Mutational analysis of a minibinder against an inhibitor of vertebrate lysozyme

A tryptophan set in a loop among aspartates and a lysine was the most distinctive residue of the site examined on the target, the inhibitor of vertebrate lysozyme from Pseudomonas mangrovi. The binder was a 66-residue miniprotein. All structures were computed, and each change in binding reflects how a prediction judged the variant's interface, not a measurement.

Target sequence (possibly one domain of the protein): MIAAWLAIASSAVSAAEAVDLRTLLANEEFRRSWQQLMQAEERLPEWIINLDGQSFPMQALEADGKRYLFGKLCEPERCSGERLFVLVDWDKDQAHALYVRLPEAMPADRAPSRYATLRWLGEPDALLQQVLQEQLAQEADWY

Starting binder: MKKWELQFIFPSEDGNKVDIFLKKGDKKLVLLYDKDKKIYKKWENSDGDAEEISADEFFDLVKEAL

Computed backbone of the complex, before any changes:
């Protein structure tokens, strides 16, 4: 019994470690939520619409006693220039995001935090905005 | 007849917790194992508080989903 549980848990953990935002689109409920969010927005690049930028493994986060899925993407071939941070409210089928843009020709020695344009997607409330900004603050050389 | 289906398993940011996301038709469930405290929890509503559950209930749900 214990050995069977360990084997089951081990297999499931390995599969979960491969999940990113692009592969999350295979989930019908997330796909509908993301498509609805994208239809409500204007002038987003295709790598955000299709979630096919450079991706990273997703993780779970806790905010105010609730659990969220968190993932991030960045612009293909210019990962420091445009970034997307996504929170997914699993039980409500809702997604919220922070889209970060730097000027295209910005020198690497300037502090991105002073020049970035921030765009909120999916109307995150103040708590979710704080969570997304904390994730952004962890990025290398942000300040 | 619908049963709980495994959707995702994710570690928490600090690696101390494991979250398991389940679906049964329109119903959603998040299970949590806290490794340090050896506590099992579930959430059926993200706006509500977690319910502490037994290890037996936790593993029965995981087993059903696999």
């Amino acid at each position: 019994m214990i050995a069977a549980w360990l084997a089951i848990a081990s297999s499931a953990v390995s599969a979960a470690e491969a999940v990113d935002l692009r592969t999350l689109l295979a989930n019908e409920e997330f796909r509908r939520s993301w498509q609805q969010l994208m239809q409500a927005e204007e002038r987003l690049p295709e790598w955000i619409i299709n979630l096919d930028g450079q991706s990273f493994p997703m993780q779970a986060l806790e905010a105010d006693g609730k659990r969220y899925l968190f993932g991030k993407l960045c612009e293909p071939e210019r990962c420091s220039g445009e970034r997307l941070f996504v929170l997914v409210d699993w039980d409500k089928d809702q997604a919220h995001a922070l889209y970060v843009r730097l000027p295209e020709a910005m020198p690497a020695d300037r502090a991105p935090s002073r020049y970035a344009t921030l765009r909120w997607l999916g109307e995150p409330d103040a708590l979710l905005q704080q969570v997304l900004q904390e994730q952004l603050a962890q990025e290398a050389d942000w300040y | 007849m619908k049963k709980w289906e495994l959707q995702f398993i994710f570690p928490s940011e600090d690696g101390n917790k494991v979250d398991i996301f389940l679906k049964k038709g329109d119903k959603k469930l998040v299970l949590l194992y806290d490794k340090d405290k050896k506590i099992y929890k579930k959430w059926e509503n993200s706006d509500g508080d977690a319910e502490e559950i037994s290890a037996d209930e936790f593993f029965d749900l995981v087993k059903e989903a696999l």

That tryptophan was target W90. Every mutation below was made in the binder, and each variant was compared with its parent, the best design up to that point. The starting binder had no reliably predicted position on the target, so its residues had no assignable contacts.

1. L22→R placed a charge in the binder's second strand, where leucine had no known partner. The variant was a poorer predicted binder and was dropped. It still lacked a defined placement, so contacts could not explain the decline.

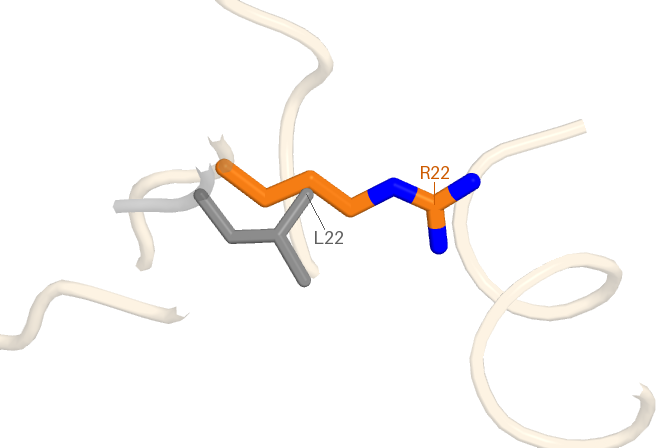
L22→R, with no target residue near enough to draw; close-ups show old side chains in gray, new ones in orange and target residues in blue. Dashes in these pictures mark polar contacts in a single prediction; the text counts only contacts that most of the models share.

2. E13→R reversed the charge of a loop residue with no established contacts. The modelled interaction stayed about the same and the parent was retained. The binder's position remained uncertain with either charge.

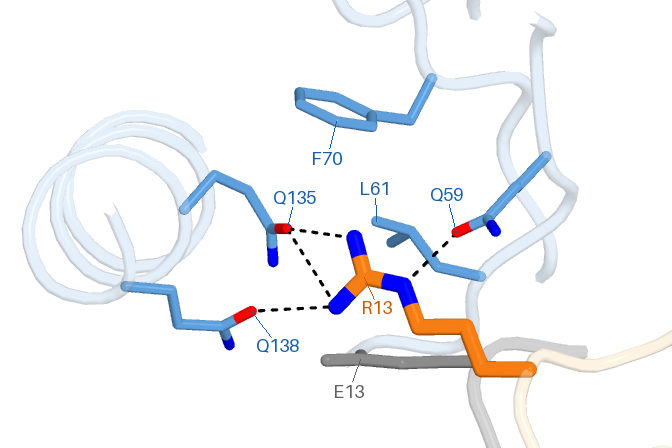
E13→R with target Q59, L61 and F70.

3. F8→H/D19→E/F21→N/F59→Y lengthened an acidic strand residue and made phenylalanines in the first two strands and the helix more polar, all at positions without known partners. The set was predicted to be damaging and was discarded. No clear binding mode emerged; lost hydrophobic surface was a possible cause.

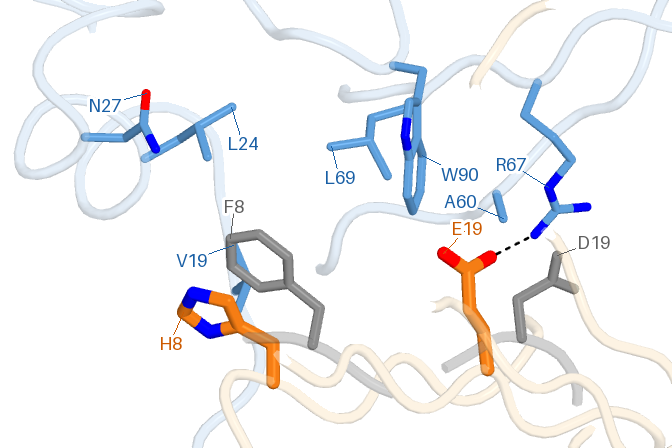
F8→H/D19→E with target V19, L24, R67, L69 and W90.

4. L66→M altered the binder's terminal residue, whose contacts were likewise unknown. The exchange was predicted to be tolerated, without benefit, and leucine stayed. The complex remained poorly defined.

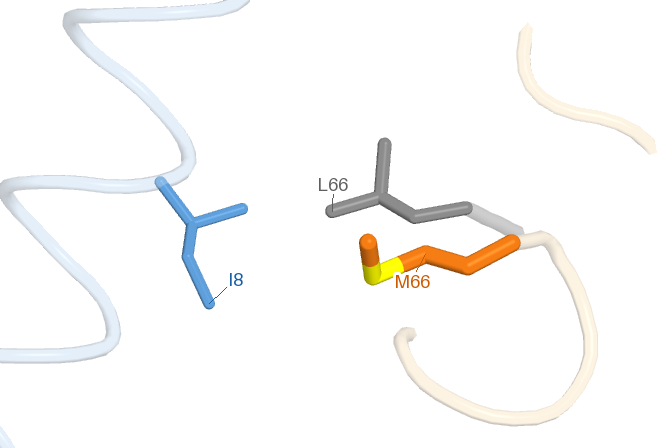
L66→M with target I8.

5. F8→L/I9→V/P11→E/F21→M remodelled the first two strands, where no partners had been assigned. The modelled interaction got weaker and the set was rejected. With the binder still unplaced, no cause could be identified.

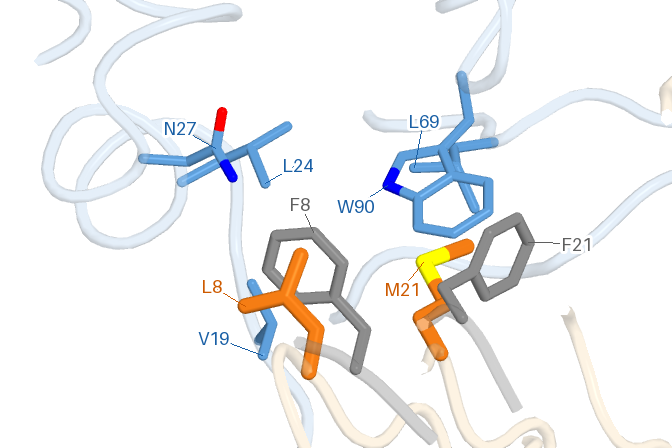
F8→L/F21→M with target V19, L24, L69 and W90.

6. E44→L made an acidic loop residue of unknown contacts hydrophobic. Predicted binding was essentially unchanged, so glutamate was kept. The leucine found no consistent partner on the target, which probably left its hydrophobicity unused.

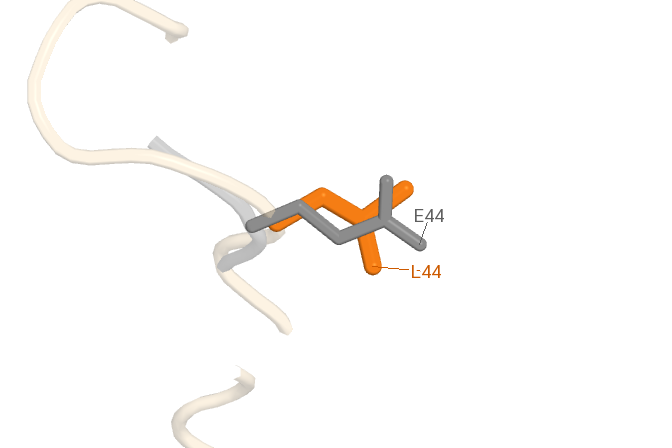
E44→L, with no target residue within drawing range.

7. F10→L exchanged a first-strand aromatic residue, with no assignable contacts, for a smaller aliphatic one. It was predicted to stabilize the complex greatly, and this variant became the parent. The binder now had a defined position, with L10 nestled against target V19, M58, Q59 and L69. This largely hydrophobic patch probably accommodated a branched side chain more readily than a broad, rigid ring.

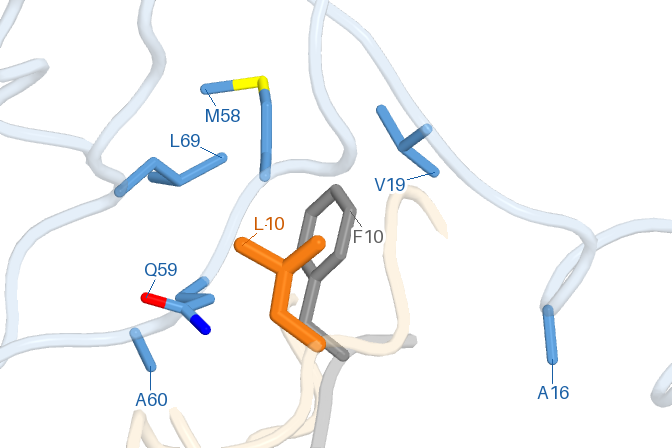
F10→L with target V19, M58, Q59 and L69.

8. V30→R changed a third-strand valine that rested against target R67. It was predicted to destabilize the complex and was not kept. The arginine formed a hydrogen bond to the R67 backbone, but binder Q7, L22 and W43 lost theirs to target N27, W90 and G65, respectively, and binder D26 approached the similarly charged target E29. A long cation beside R67 may have displaced the binder at a cost exceeding the new bond's worth.

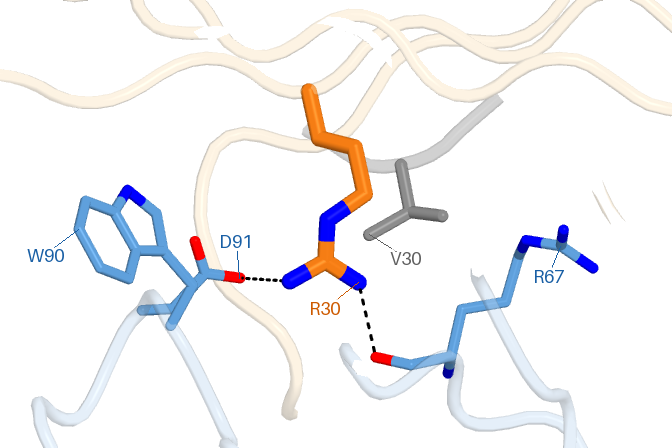
V30→R with target R67, W90 and D91.

9. I9→V/V18→L/F21→V/V30→I resized hydrophobic strand residues. I9 had touched target A16, V18 had no regular partner, F21 lay against target L69 and W90, and V30 against target R67. The variant was a far better predicted binder and became the parent. On the target, V9 now met V13 and A16, L18 brushed W5 and V13, V21 only grazed L69, and I30 reached both R67 and W90. Binder L32, W43 and S46 gained contacts with target R67, W90 and D89, respectively, while binder Q7 lost target N27 and W90, and binder F8 lost target L69. Redistributing bulk may have seated the sheet better around W90, but no mutation could be credited individually.

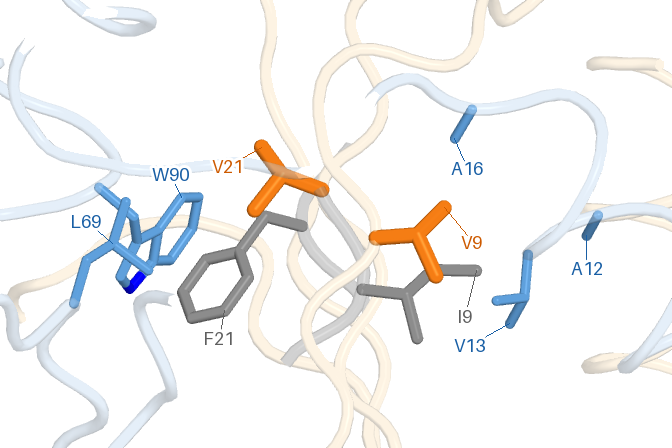
I9→V/F21→V with target V13, A16, L69 and W90.

10. K17→T shortened a second-strand lysine that only skimmed target R67. The modelled interaction hardly moved, and the parent stood. Threonine made the same marginal contact, suggesting that the charge here mattered little.

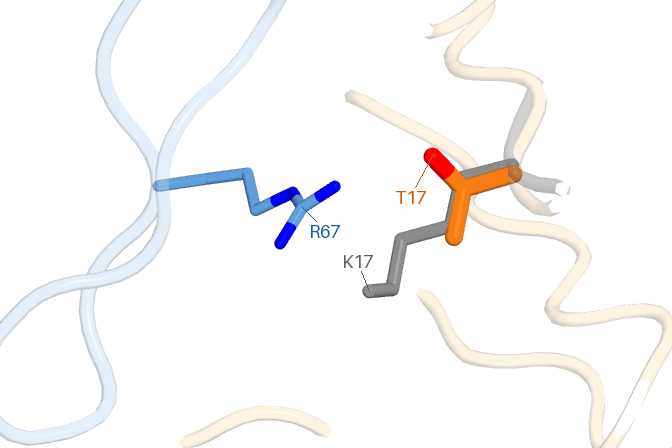
K17→T with target R67.

11. L10→F/L18→V/L29→I/W43→F altered a residue in each strand. L10 had rested on target V19, M58 and L69, while L18 lightly touched target W5 and V13, and L29 target W90. W43 lay against target R67 and W90 and hydrogen-bonded to the target G65 backbone. The combination was predicted to be severely damaging and was discarded. The binder could no longer be placed reliably. Restoring F10 was a likely contributor, given variant 7, although F43 also lacked tryptophan's hydrogen-bond donor.

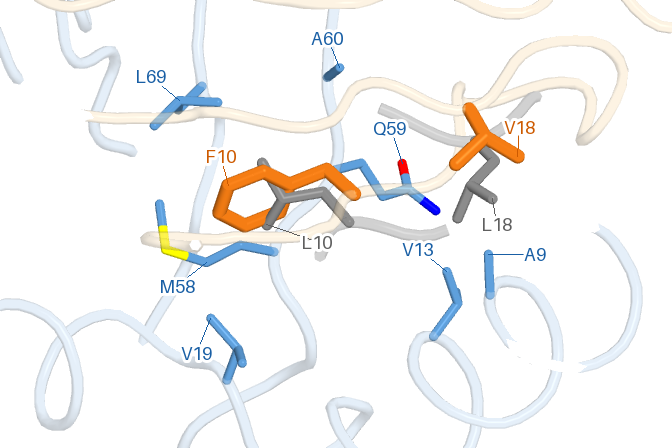
L10→F/L18→V with target V13, V19, M58 and L69.

12. F8→W/P11→G/L18→I/N45→M enlarged F8, which lay against target V19 and L24. The other positions made only glancing contacts with the target: P11 with M58 and Q59, L18 with W5 and V13, and N45 with W90 and D91. The modelled interaction got much weaker, and the parent was retained. The defined binding mode vanished, perhaps through crowding by tryptophan or loosening of the strand by glycine; these effects were not separated.

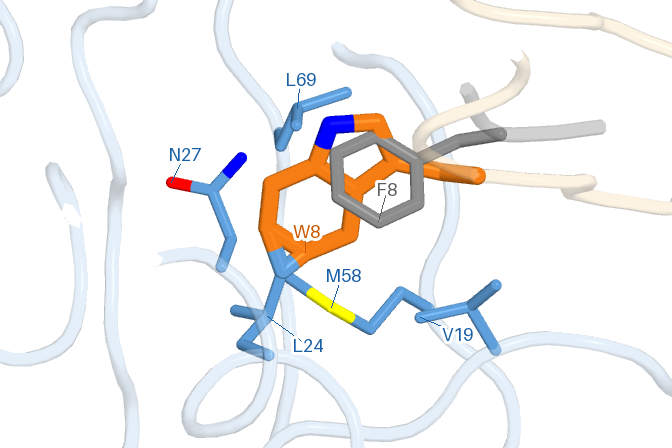
F8→W with target V19, L24 and L69.

13. L10→M replaced the leucine lying on target V19, M58 and L69 with an unbranched chain. The variant was a poorer predicted binder, so leucine remained. Methionine touched the same residues and also target Q59, so lost contacts did not explain the result. Leucine's compact shape probably suited the patch better than either flexible methionine or bulky phenylalanine.

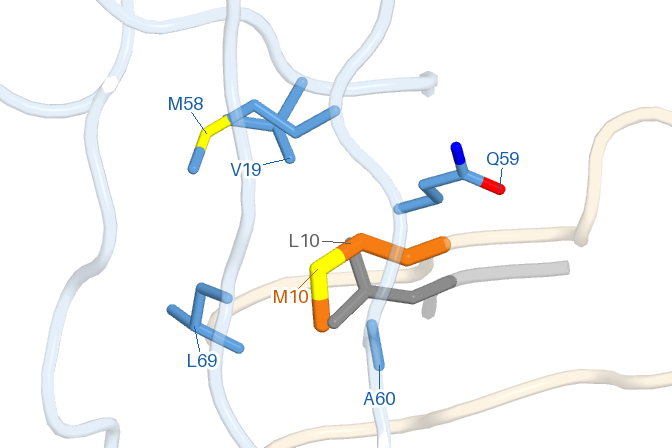
L10→M with target V19, M58, Q59 and L69.

14. Y33→L/K41→Y/D47→H/F59→Y affected widely separated contacts. Y33 had leaned on target W5, and helical F59 on target W5 and I8. K41 grazed target E62, and D47 formed a salt bridge with target K92. The set was predicted to destabilize the complex greatly and was rejected. No dependable placement survived. Losing the acidic partner of K92 while disturbing the aromatic contacts with W5 was a plausible cause.

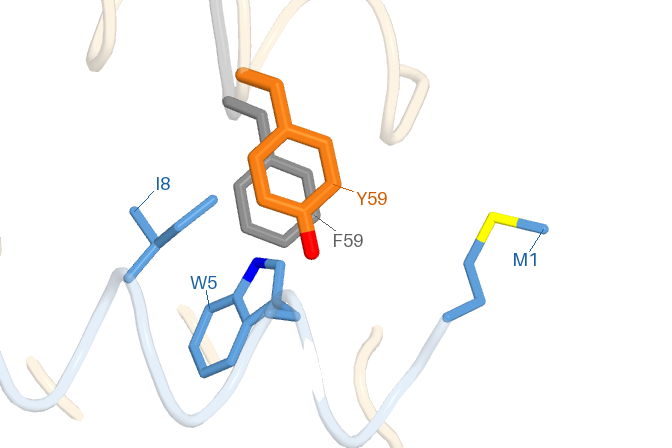
F59→Y, laid onto the earlier design's pose, with target M1, W5 and I8.

15. L29→M changed a third-strand leucine at the fringe of target W90. It was predicted to be tolerated but offered no clear advantage and was not adopted. Methionine made equally slight contact, consistent with a peripheral position, and a new salt bridge between binder D47 and target K66 brought no evident benefit.

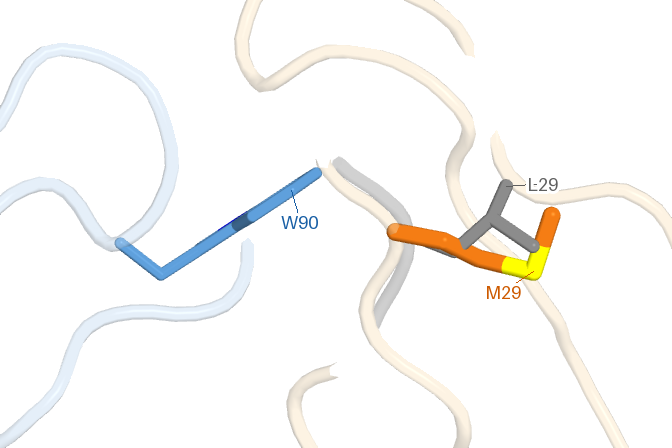
L29→M with target W90.

16. K28→Y/Y33→E/F58→Y/F59→Y changed the third strand and the helix. K28 had lain along target W90 and D91, hydrogen-bonded to the W90 backbone and formed a salt bridge with target D93. Y33 touched target W5, F59 touched target W5 and I8, and F58 had no steady partner. The variant was a much poorer predicted binder and was dropped. Y28 kept contact with W90 and hydrogen-bonded to D93, but the salt bridge and backbone bond were gone. E33 lost W5, Y59 lost I8, and Y58 remained unengaged. Binder S46 gained a hydrogen bond to target D91, while binder D26 neared target E29. Lost charge pairing and reduced packing may both have contributed.

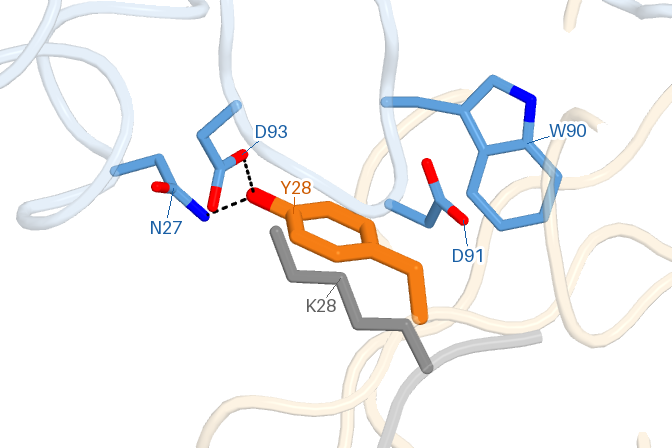
K28→Y with target W90, D91 and D93.

17. F8→M removed the first-strand ring that lay against target V19 and L24. Predicted binding stayed about level, and phenylalanine was retained. Methionine preserved both contacts and reached target L69, which binder L10 in turn lost. The position apparently did not require aromaticity.

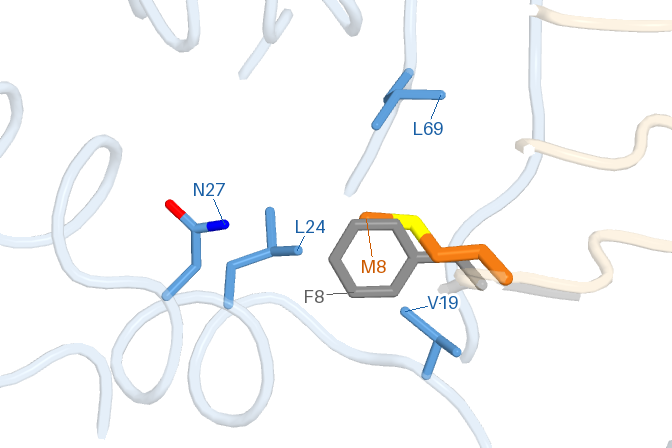
F8→M with target V19, L24 and L69.

18. K28→Y, made alone, replaced the lysine that engaged target W90, D91 and D93. It was predicted to be severely damaging and was rejected. The binder lost its well-defined position, so this mutation could by itself have accounted for a decline like that of variant 16. Tyrosine probably could not replace a flexible chain that both lay along the tryptophan and delivered a positive charge to the acidic loop.

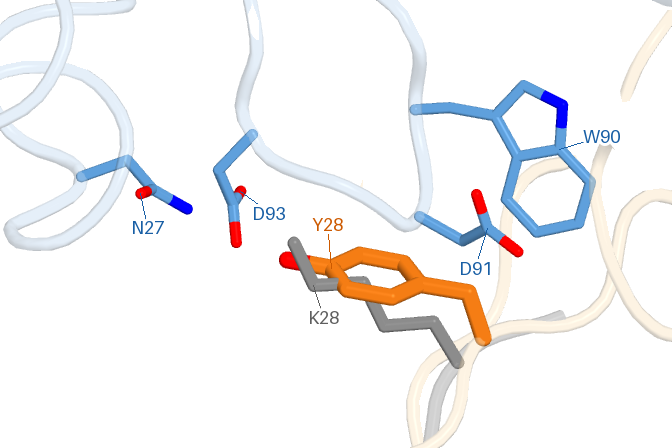
K28→Y with target N27, W90, D91 and D93.

The best design was variant 9, carrying I9→V/F10→L/V18→L/F21→V/V30→I. It had a confidently modelled interface and was a far better predicted binder than the starting design.

Final binder: MKKWELQFVLPSEDGNKLDIVLKKGDKKLILLYDKDKKIYKKWENSDGDAEEISADEFFDLVKEAL

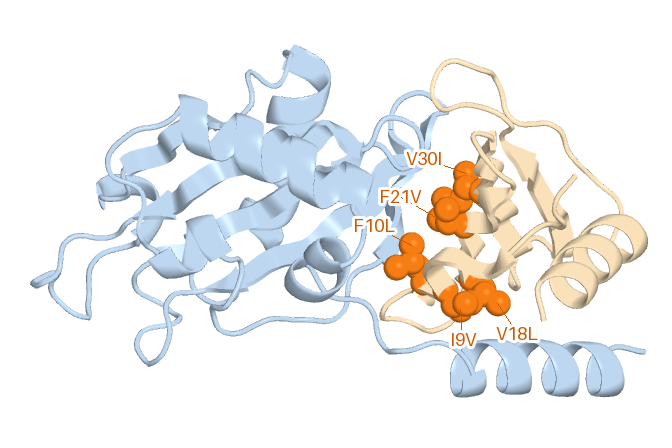
The final complex, with the target in pale blue, the binder in pale orange and side chains that differ from the start as orange spheres.

The predictions favored a binder that combined closely fitted hydrophobic contacts with complementary charge. The clearest preferences were for leucine at binder position 10, against target V19, M58 and L69, and lysine at position 28, alongside target W90 and paired with D93. Position 8 accepted phenylalanine or methionine against target V19 and L24, and position 30 was better served by a branched hydrophobic residue beside target R67.

Other contacts in the favored model were not tested individually. Binder W43 lay against target R67 and W90, binder Y33 and F59 covered target W5, and binder V9 met target V13 and A16. Salt bridges joined binder D19, K23 and D47 to target R67, E29 and K92, respectively. The predictions argued against phenylalanine or methionine at binder position 10, tyrosine at 28 and arginine at 30, and gave little reason to alter the peripheral positions 17 and 29.